Designing a minibinder against a Spo0A C-terminal domain

A phenylalanine on a surface loop is the landmark of this site, with basic side chains nearby and helices on either side. The target is a sporulation initiation factor Spo0A C-terminal domain-containing protein from Fournierella sp., and the binder is a helical protein of 92 residues. Every structure and outcome here is computed, and none has been checked by experiment.

Target sequence: MNEQTYEQQLDRMLAELSVSKRLFGYPMLRRAVLLVAERPALIGAVTKELYPLVAAEFGMVPHQVEGAIRRALVSAWEKGDKMVQKVYFDHTISEKRGRPTNSEFIADLAERLRSGRVF

Starting binder: EDLRELIEELLQEARALLYANRPYFSRRMFRFIKENIKDLAEYFKRNAEKGHDDLDEDDISDDEIIEELQYIIEFMMEFRRAREEREERERQ

Predicted structure:
């Protein structure tokens, strides 16, 4: 129903945030966001449910999913446009912390998909 | 020049490790890793043909190719270690 539409919007948002499609963790991040967009409660059970679900789809272990996603987000945050990052995450992060956590990043993008607000 | 020689060595190492450790990977994971290595080899080839000034938003630099290949190699080693540790615990 909305999965294909969510996929197109998500790919656009990830491109705006400079998350490279060529990184090993990109498809895992993409899948994690889509799962939370469909099942928001997963954001409250990231380690116990979300990462295991993604890991099963890729034939991996959950901590490797977490690490691959984190690596992709670190790369994007380092390379990305600071103004775009501020638009997406200004209310979520402080200047001292900088980059959002995996959970904060996934939650924000999933909520934007559900609300239809894509910058 | 030295970066390009390193990339060639890392590609060879990643391929060798993938196939040497095939029994530890599911069919899906094996194919996924293989495709990632292939894509990096294609980017390496394109970088040599384009020159670095012509890279677009979706391209990655030679330095980034090195980092990605090193990560994939470490990922395969960690996956194998994690599986071996789990199997040892099950026997104890």
């Amino acid at each position: 129903m909305n999965e294909q539409t969510y996929e197109q919007q998500l790919d656009r948002m990830l491109a705006e945030l400079s998350v490279s499609k060529r990184l090993f963790g990109y498809p895992m991040l993409r899948r994690a966001v889509l799962l939370v967009a469909e099942r928001p409660a997963l954001i409250g059970a990231v380690t116990k449910e979300l990462y295991p679900l993604v890991a099963a789809e890729f034939g991996m272990v959950p901590h490797q999913v977490e690490g691959a996603i984190r690596r992709a987000l670190v790369s994007a945050w380092e390379k990305g446009d600071k103004m775009v990052q501020k638009v997406y995450f200004d209310h979520t992060i402080s200047e001292k912390r900088g980059r959002p956590t995996n959970s904060e990043f996934i939650a924000d993008l999933a909520e934007r998909l559900r609300s239809g607000r894509v910058f | 020049e030295d970066l390009r020689e390193l990339i060639e060595e890392l590609l060879q190492e990643a391929r060798a490790l993938l196939y040497a450790n095939r029994p530890y990977f599911s069919r899906r994971m094996f194919r996924f890793i293989k495709e990632n290595i292939k894509d990096l080899a294609e980017y390496f080839k394109r970088n040599a043909e384009k020159g670095h000034d012509d890279l677009d938003e979706d391209d990655i630099s030679d330095d980034e190719i090195i980092e990605e290949l090193q990560y994939i190699i470490e990922f395969m080693m960690e996956f194998r270690r994690a599986r071996e540790e789990r199997e040892e615990r099950e026997r104890q």

That phenylalanine is the target's Phe24. At the start, the binder surrounds it with Phe32, Ile33 and Asn36 from its second helix and Tyr71, Ile72 and Phe75 from its third. Each round edits the running best and is compared with it.

Round 1. The edit is phenylalanine 75 to tyrosine, in the binder's third helix, and computed binding goes down. The original ring lies against the target's Phe24, Met60 and Gln64. With tyrosine, the binder cannot be placed reliably, so the added hydroxyl may simply not fit there. The starting design remains the running best.

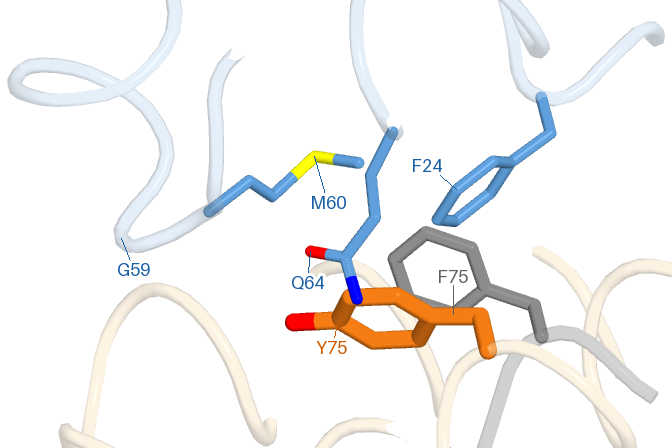
Phenylalanine 75 to tyrosine near Phe24, Met60 and Gln64, with the old side chain gray, the new one orange and target residues blue. Throughout, dashed lines are the polar contacts of just the one model drawn; the discussion ignores those that don't recur across predictions.

Round 2. Changing methionine 29 to leucine, in the second helix, brings a large predicted gain. Methionine only grazes the target's Phe58, Gly59 and Met60, whereas leucine settles against Gly59 and Met60. A shorter, less flexible hydrophobic side chain probably fits this loop better, even though the binder's Tyr43 loses its hydrogen bond to the target's Arg22. This becomes the running best.

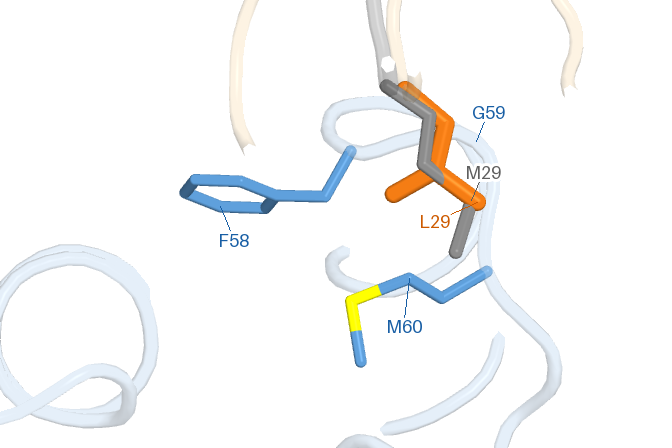
Methionine 29 to leucine, with the target's Phe58, Gly59 and Met60.

Round 3. Tyrosine 71 to phenylalanine, in the third helix, is predicted to weaken binding. The ring still meets the target's Phe24 and Arg71 and now also Ala68. Elsewhere, the binder's Asp58 gains polar contacts with the target's Lys21 and Arg22, and its Glu64 with Ser75. These contacts do not explain the loss. Tyrosine stays.

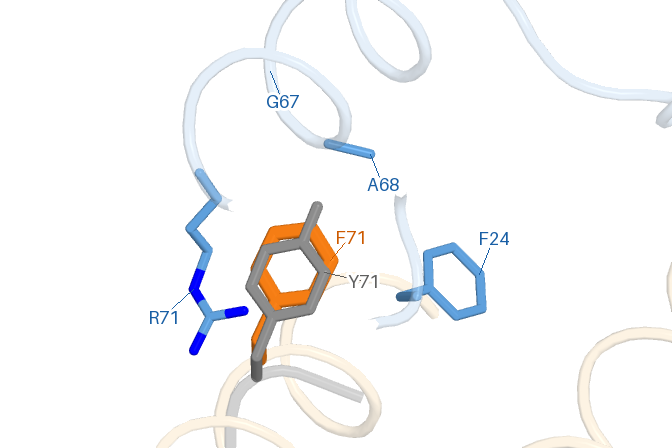
Tyrosine 71 to phenylalanine among the target's Phe24, Gly67, Ala68 and Arg71.

Round 4. Phenylalanine 75 to tyrosine comes with glutamate 78 to alanine, and computed binding drops sharply. Glu78, a turn further along the third helix, hydrogen-bonds to the target's His63, which alanine's side chain cannot do. No dependable complex emerges, but tyrosine alone has already unsettled the starting design, so the alanine's share is unknown. Neither edit is kept.

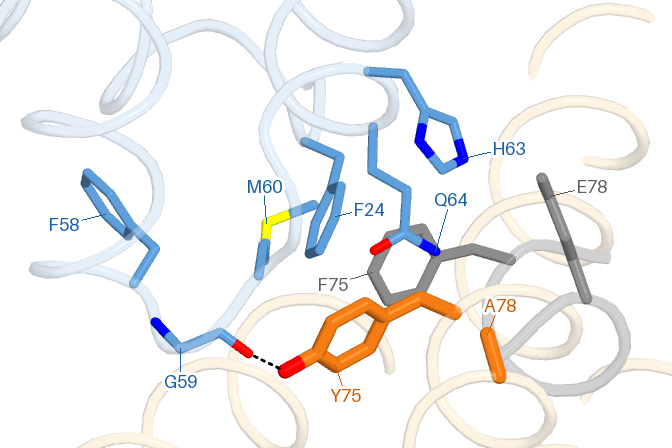
Phenylalanine 75 to tyrosine and glutamate 78 to alanine, near the target's Phe24, Met60, His63 and Gln64.

Round 5. Pairing phenylalanine 75 to tyrosine with glutamate 78 to glutamine gives a large predicted loss. Glutamine is uncharged but could in principle still hydrogen-bond to the target's His63. The binder's position is nevertheless uncertain, as with every Tyr75 variant so far, and both edits are dropped.

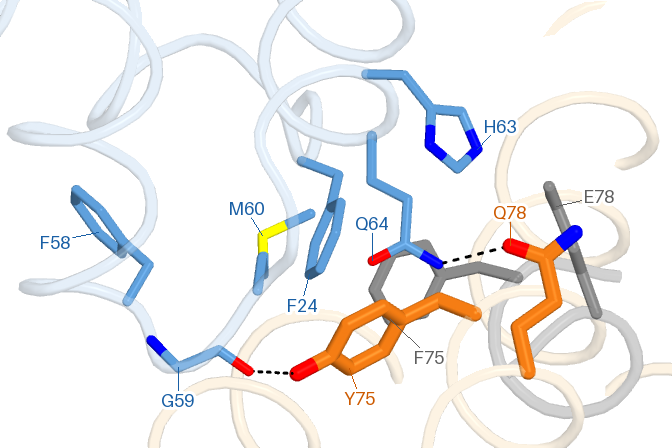
Phenylalanine 75 to tyrosine and glutamate 78 to glutamine, beside the target's Met60, His63 and Gln64.

Round 6. With arginine 28 to methionine and glutamate 78 to asparagine, computed binding falls steeply. Arg28, in the second helix, rests on the target's Glu57 and Phe58 and hydrogen-bonds to the Glu57 backbone. Methionine cannot donate that bond, and asparagine may be too short to reach the target's His63. Either could explain why no clear binding arrangement survives. The pair is discarded.

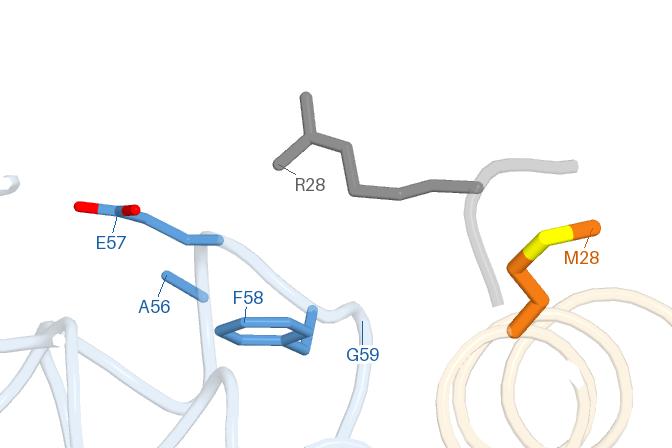
Arginine 28 to methionine, with the variant laid onto the earlier design's pose beside the target's Glu57, Phe58 and Gly59.

Round 7. Leucine 29 to glutamine is predicted to weaken binding greatly. Leucine's fit against the target's Gly59 and Met60 gives way to a binder with no settled position. Alongside round 2, this suggests that the spot wants a compact hydrophobic group and tolerates a polar amide poorly. Leucine stays.

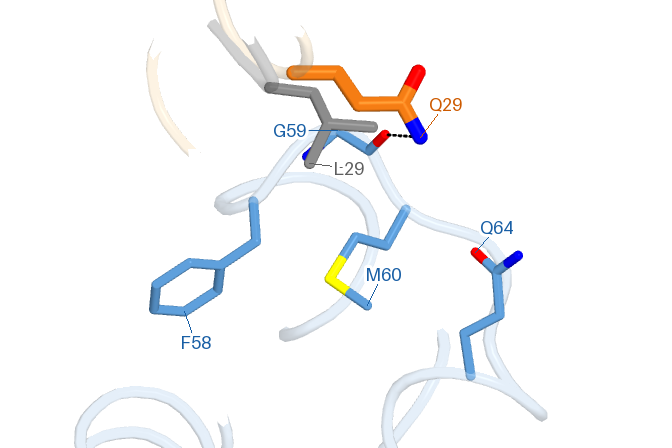
Leucine 29 to glutamine near the target's Phe58, Gly59 and Met60.

Round 8. The edit is serine 26 to tyrosine, in the loop before the second helix, and the predicted loss is large. Serine just brushes the target's Gly59, and with tyrosine the complex is poorly defined. A bulky ring may crowd the target or distort the binder's own loop. Serine is retained.

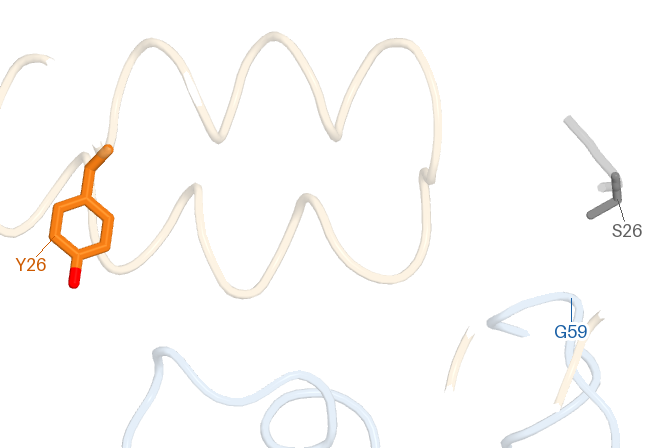
Serine 26 to tyrosine, with the variant laid onto the earlier design's pose near the target's Gly59.

Round 9. On changing phenylalanine 32 to isoleucine, computed binding goes down. The ring sits among the target's Phe24, Pro27, Met28 and Phe58, and isoleucine keeps all but Met28. Around it, the binder's Leu29 reaches Phe24 while Ile72 leaves it, Ser26 bonds to the target's Phe58 backbone, and Arg28 trades its earlier Glu57 contacts for a salt bridge. Branching close to the backbone may suit this hydrophobic patch poorly. The edit is not kept.

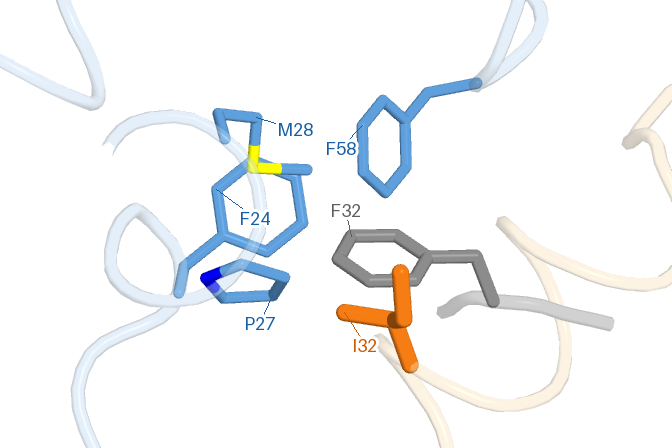
Phenylalanine 32 to isoleucine among the target's Phe24, Pro27, Met28 and Phe58.

Round 10. Tyrosine 43 to isoleucine and glutamate 68 to aspartate together send computed binding far down. Tyr43, in the second helix, leans on the target's Arg22. Glu68, in the third, lies against the target's Leu23, hydrogen-bonds to its Phe24 backbone and forms a salt bridge with its Arg71. Aspartate may be too short to span these partners, but the variant has no trustworthy pose and the edits cannot be separated. Both are dropped.

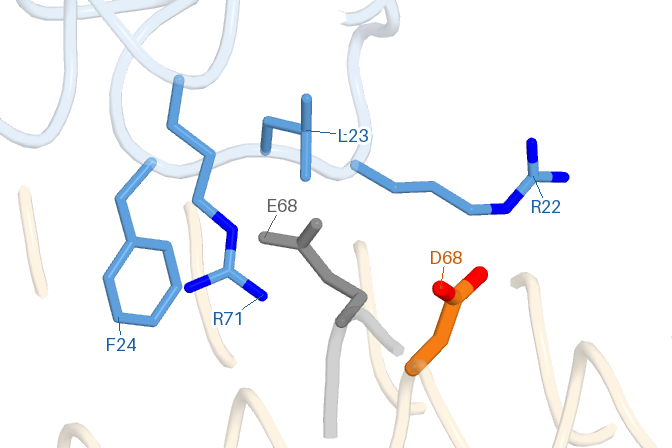
Glutamate 68 to aspartate, with the target's Arg22, Leu23, Phe24 and Arg71.

Round 11. Combining tyrosine 43 to phenylalanine with tyrosine 71 to arginine is predicted to weaken binding severely. The first keeps a ring for the target's Arg22. The second replaces the ring against the target's Phe24 and Arg71 with a positive charge. Repulsion is plausible, though neither edit is tested alone and the binder's placement is unresolved. The running best stands.

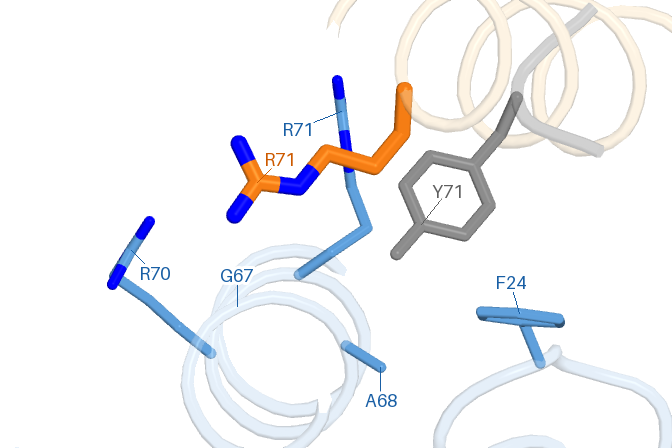
Tyrosine 71 to arginine near the target's Phe24, Arg70 and Arg71.

Round 12. Glutamate 64 to proline, early in the third helix, produces a large predicted loss. Glutamate forms a salt bridge with the target's Lys79, while proline makes no lasting contact. The binder's Ile60 also leaves the target's Arg22, so proline may disturb the local backbone as well as removing the charge. Glutamate stays.

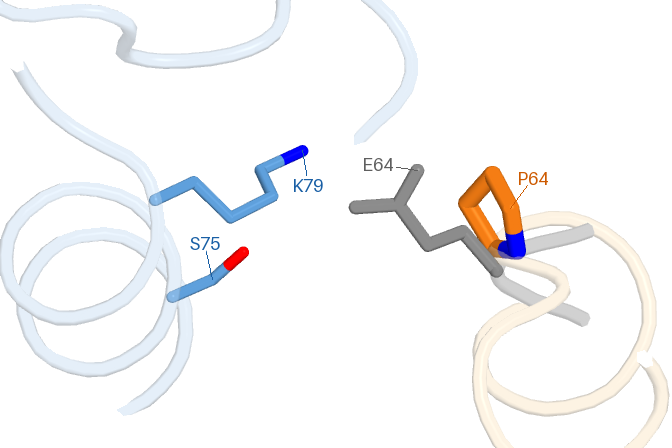
Glutamate 64 to proline, with the target's Ser75 and Lys79.

Round 13. Computed binding goes down heavily with glutamate 64 to threonine and phenylalanine 79 to leucine. Threonine hardly reaches the target's Lys79. Further along the third helix, leucine skims the target's Gly59 and Gln64 as phenylalanine did, and now Val61 too. The binder's Tyr43, Tyr71 and Phe75 gain hydrogen bonds, to no net benefit. The missing salt bridge, shared with round 12, is the likelier cause. Neither edit is carried forward.

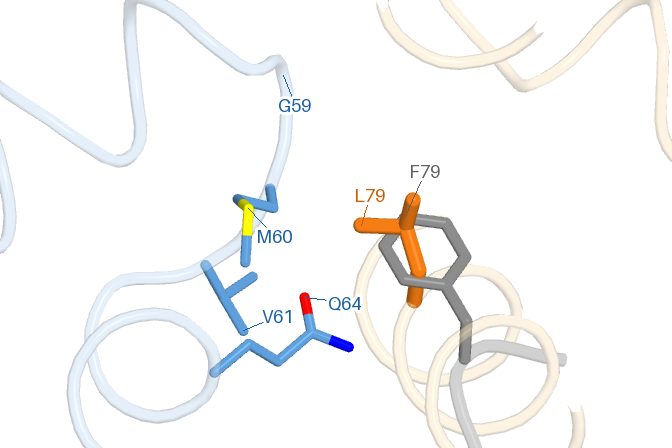
Phenylalanine 79 to leucine near the target's Gly59, Val61 and Gln64.

Round 14. Phenylalanine 75 to valine is predicted to strengthen binding. Valine gives up the target's Phe24 and Met60 and keeps Gln64. Meanwhile, the binder's Tyr71 closes onto the target's Gly67 and hydrogen-bonds to the Gln64 backbone, and the binder's Glu64 bonds to the target's Ser75. A smaller side chain seems to let the third helix seat better, which also fits the losses with the larger tyrosine. This is the new running best.

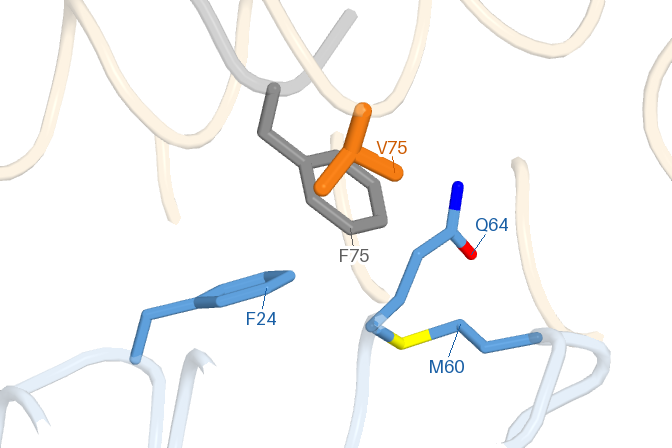
Phenylalanine 75 to valine beside the target's Phe24, Met60 and Gln64.

Round 15. Phenylalanine 32 to leucine, with phenylalanine 79 to leucine, yields a predicted gain. Leu32 holds the target's Phe24, Pro27 and Phe58 but loses Met28, as isoleucine did, so that lost contact alone is unlikely to explain round 9. Position 79 shifts from the target's Met60 to Gln64. The binder's Ile33 gains Phe24, Asn36 bonds to the Arg22 backbone, Arg28 swaps backbone hydrogen bonds for a salt bridge with Glu57, and Leu29 leaves Gly59. Neither edit can be credited separately, and both enter the running best.

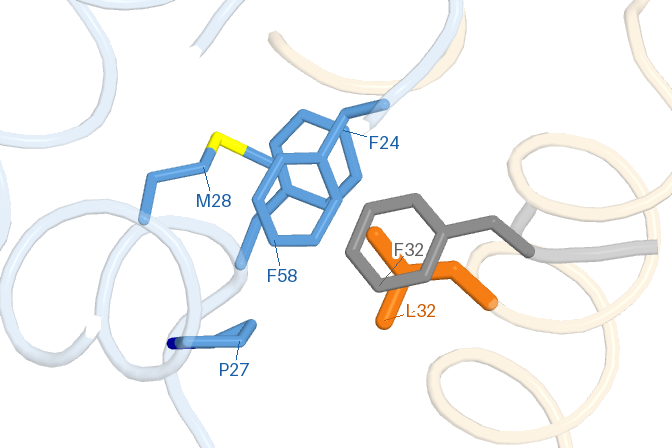
Phenylalanine 32 to leucine among the target's Phe24, Pro27, Met28 and Phe58.

Round 16. Leucine 32 to alanine and glutamate 78 to arginine make for a large predicted loss. Alanine no longer holds the target's Phe24, Pro27 or Phe58, probably leaving a gap. Arginine loses glutamate's hydrogen bonds to the target's His63 and Gln64 and only grazes the latter. New contacts from the binder's Asn36 to Phe24 and Asp58 to Arg22 do not compensate. Either edit could be responsible, and both are discarded.

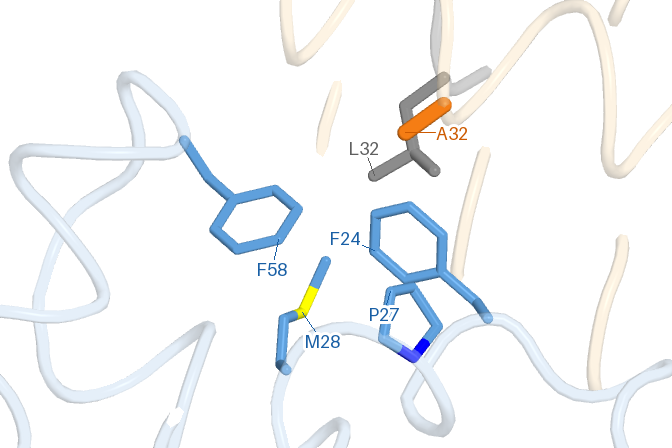
Leucine 32 to alanine, with the target's Phe24, Pro27, Met28 and Phe58.

Round 17. Tyrosine 43 to histidine leaves computed binding about the same. Histidine lies against the target's Arg22 as tyrosine does, suggesting that either flat ring serves, although the binder's Glu78 loses its packing with the target's Gln64. Tyrosine is retained.

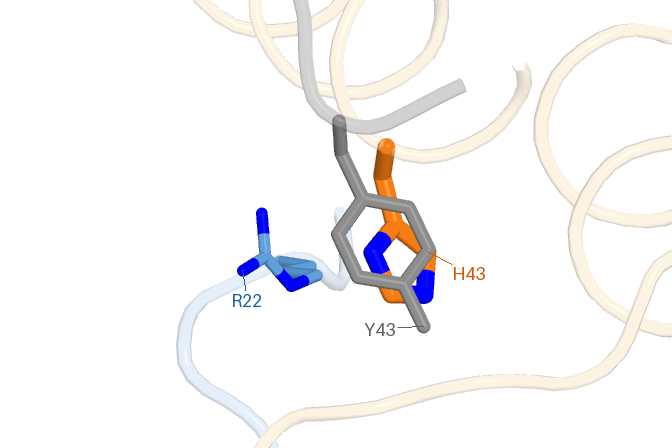
Tyrosine 43 to histidine against the target's Arg22.

Round 18. Aspartate 58 to asparagine, in the loop before the third helix, makes little difference to predicted binding. Aspartate hydrogen-bonds with the target's Ser20, Lys21 and Arg22, whereas asparagine keeps no consistent contact. The binder's Asp39 now packs against Arg22, and the loop's bonds appear to be dispensable. The running best is unchanged.

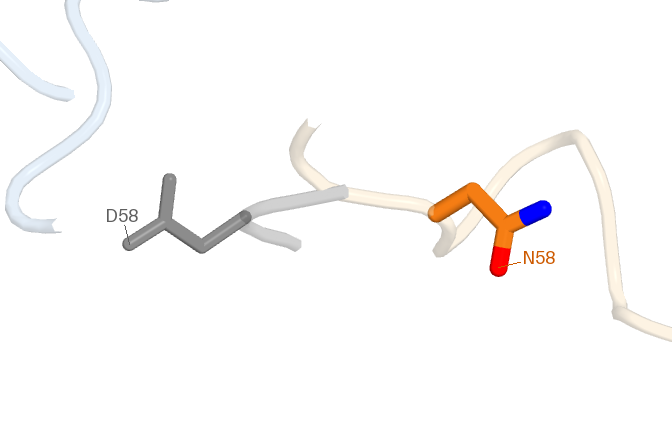
Aspartate 58 to asparagine, with the old binder laid onto the new pose and no target residue close enough to draw.

The best design overall comes from round 15 and carries Leu29, Leu32, Val75 and Leu79. Its computed binding is far above that of the start, and its interface is predicted with confidence.

Final binder: EDLRELIEELLQEARALLYANRPYFSRRLFRLIKENIKDLAEYFKRNAEKGHDDLDEDDISDDEIIEELQYIIEVMMELRRAREEREERERQ

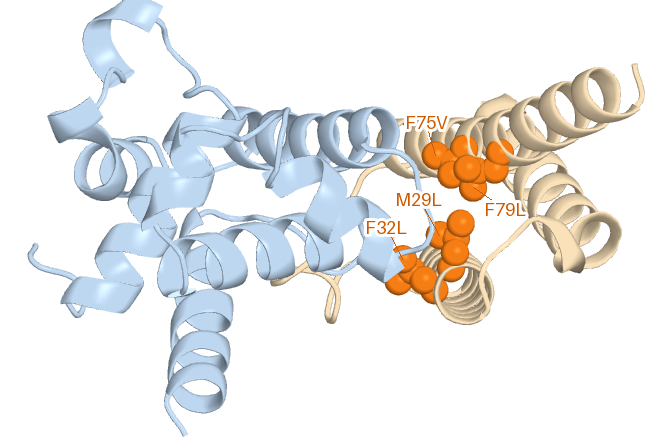
The final complex, with the target pale blue, the binder pale orange and side chains that differ from the start as orange spheres.

The predictions favor a close hydrophobic collar around the target's Phe24, made of the binder's Leu29, Leu32, Ile33, Tyr71 and Ile72. Position 29, which also covers the target's Met60, prefers leucine to methionine or glutamine. Position 32 appears to need enough bulk to reach the target's Pro27 and Phe58, and position 71 prefers tyrosine to phenylalanine. Facing the target's Gln64, valine does better than either ring at 75, and leucine is accommodated at 79.

Around this core, the predictions favor keeping the binder's Glu64 near the target's Ser75 and Lys79, Glu68 against Arg71, Glu78 beside His63 and Gln64, and Arg28 against Glu57. The evidence for the last three comes only from paired edits. Binder positions 43 and 58 tolerate the conservative changes tried. The clearest things to avoid are tyrosine at 26 or 75, glutamine at 29, isoleucine at 32 and proline at 64.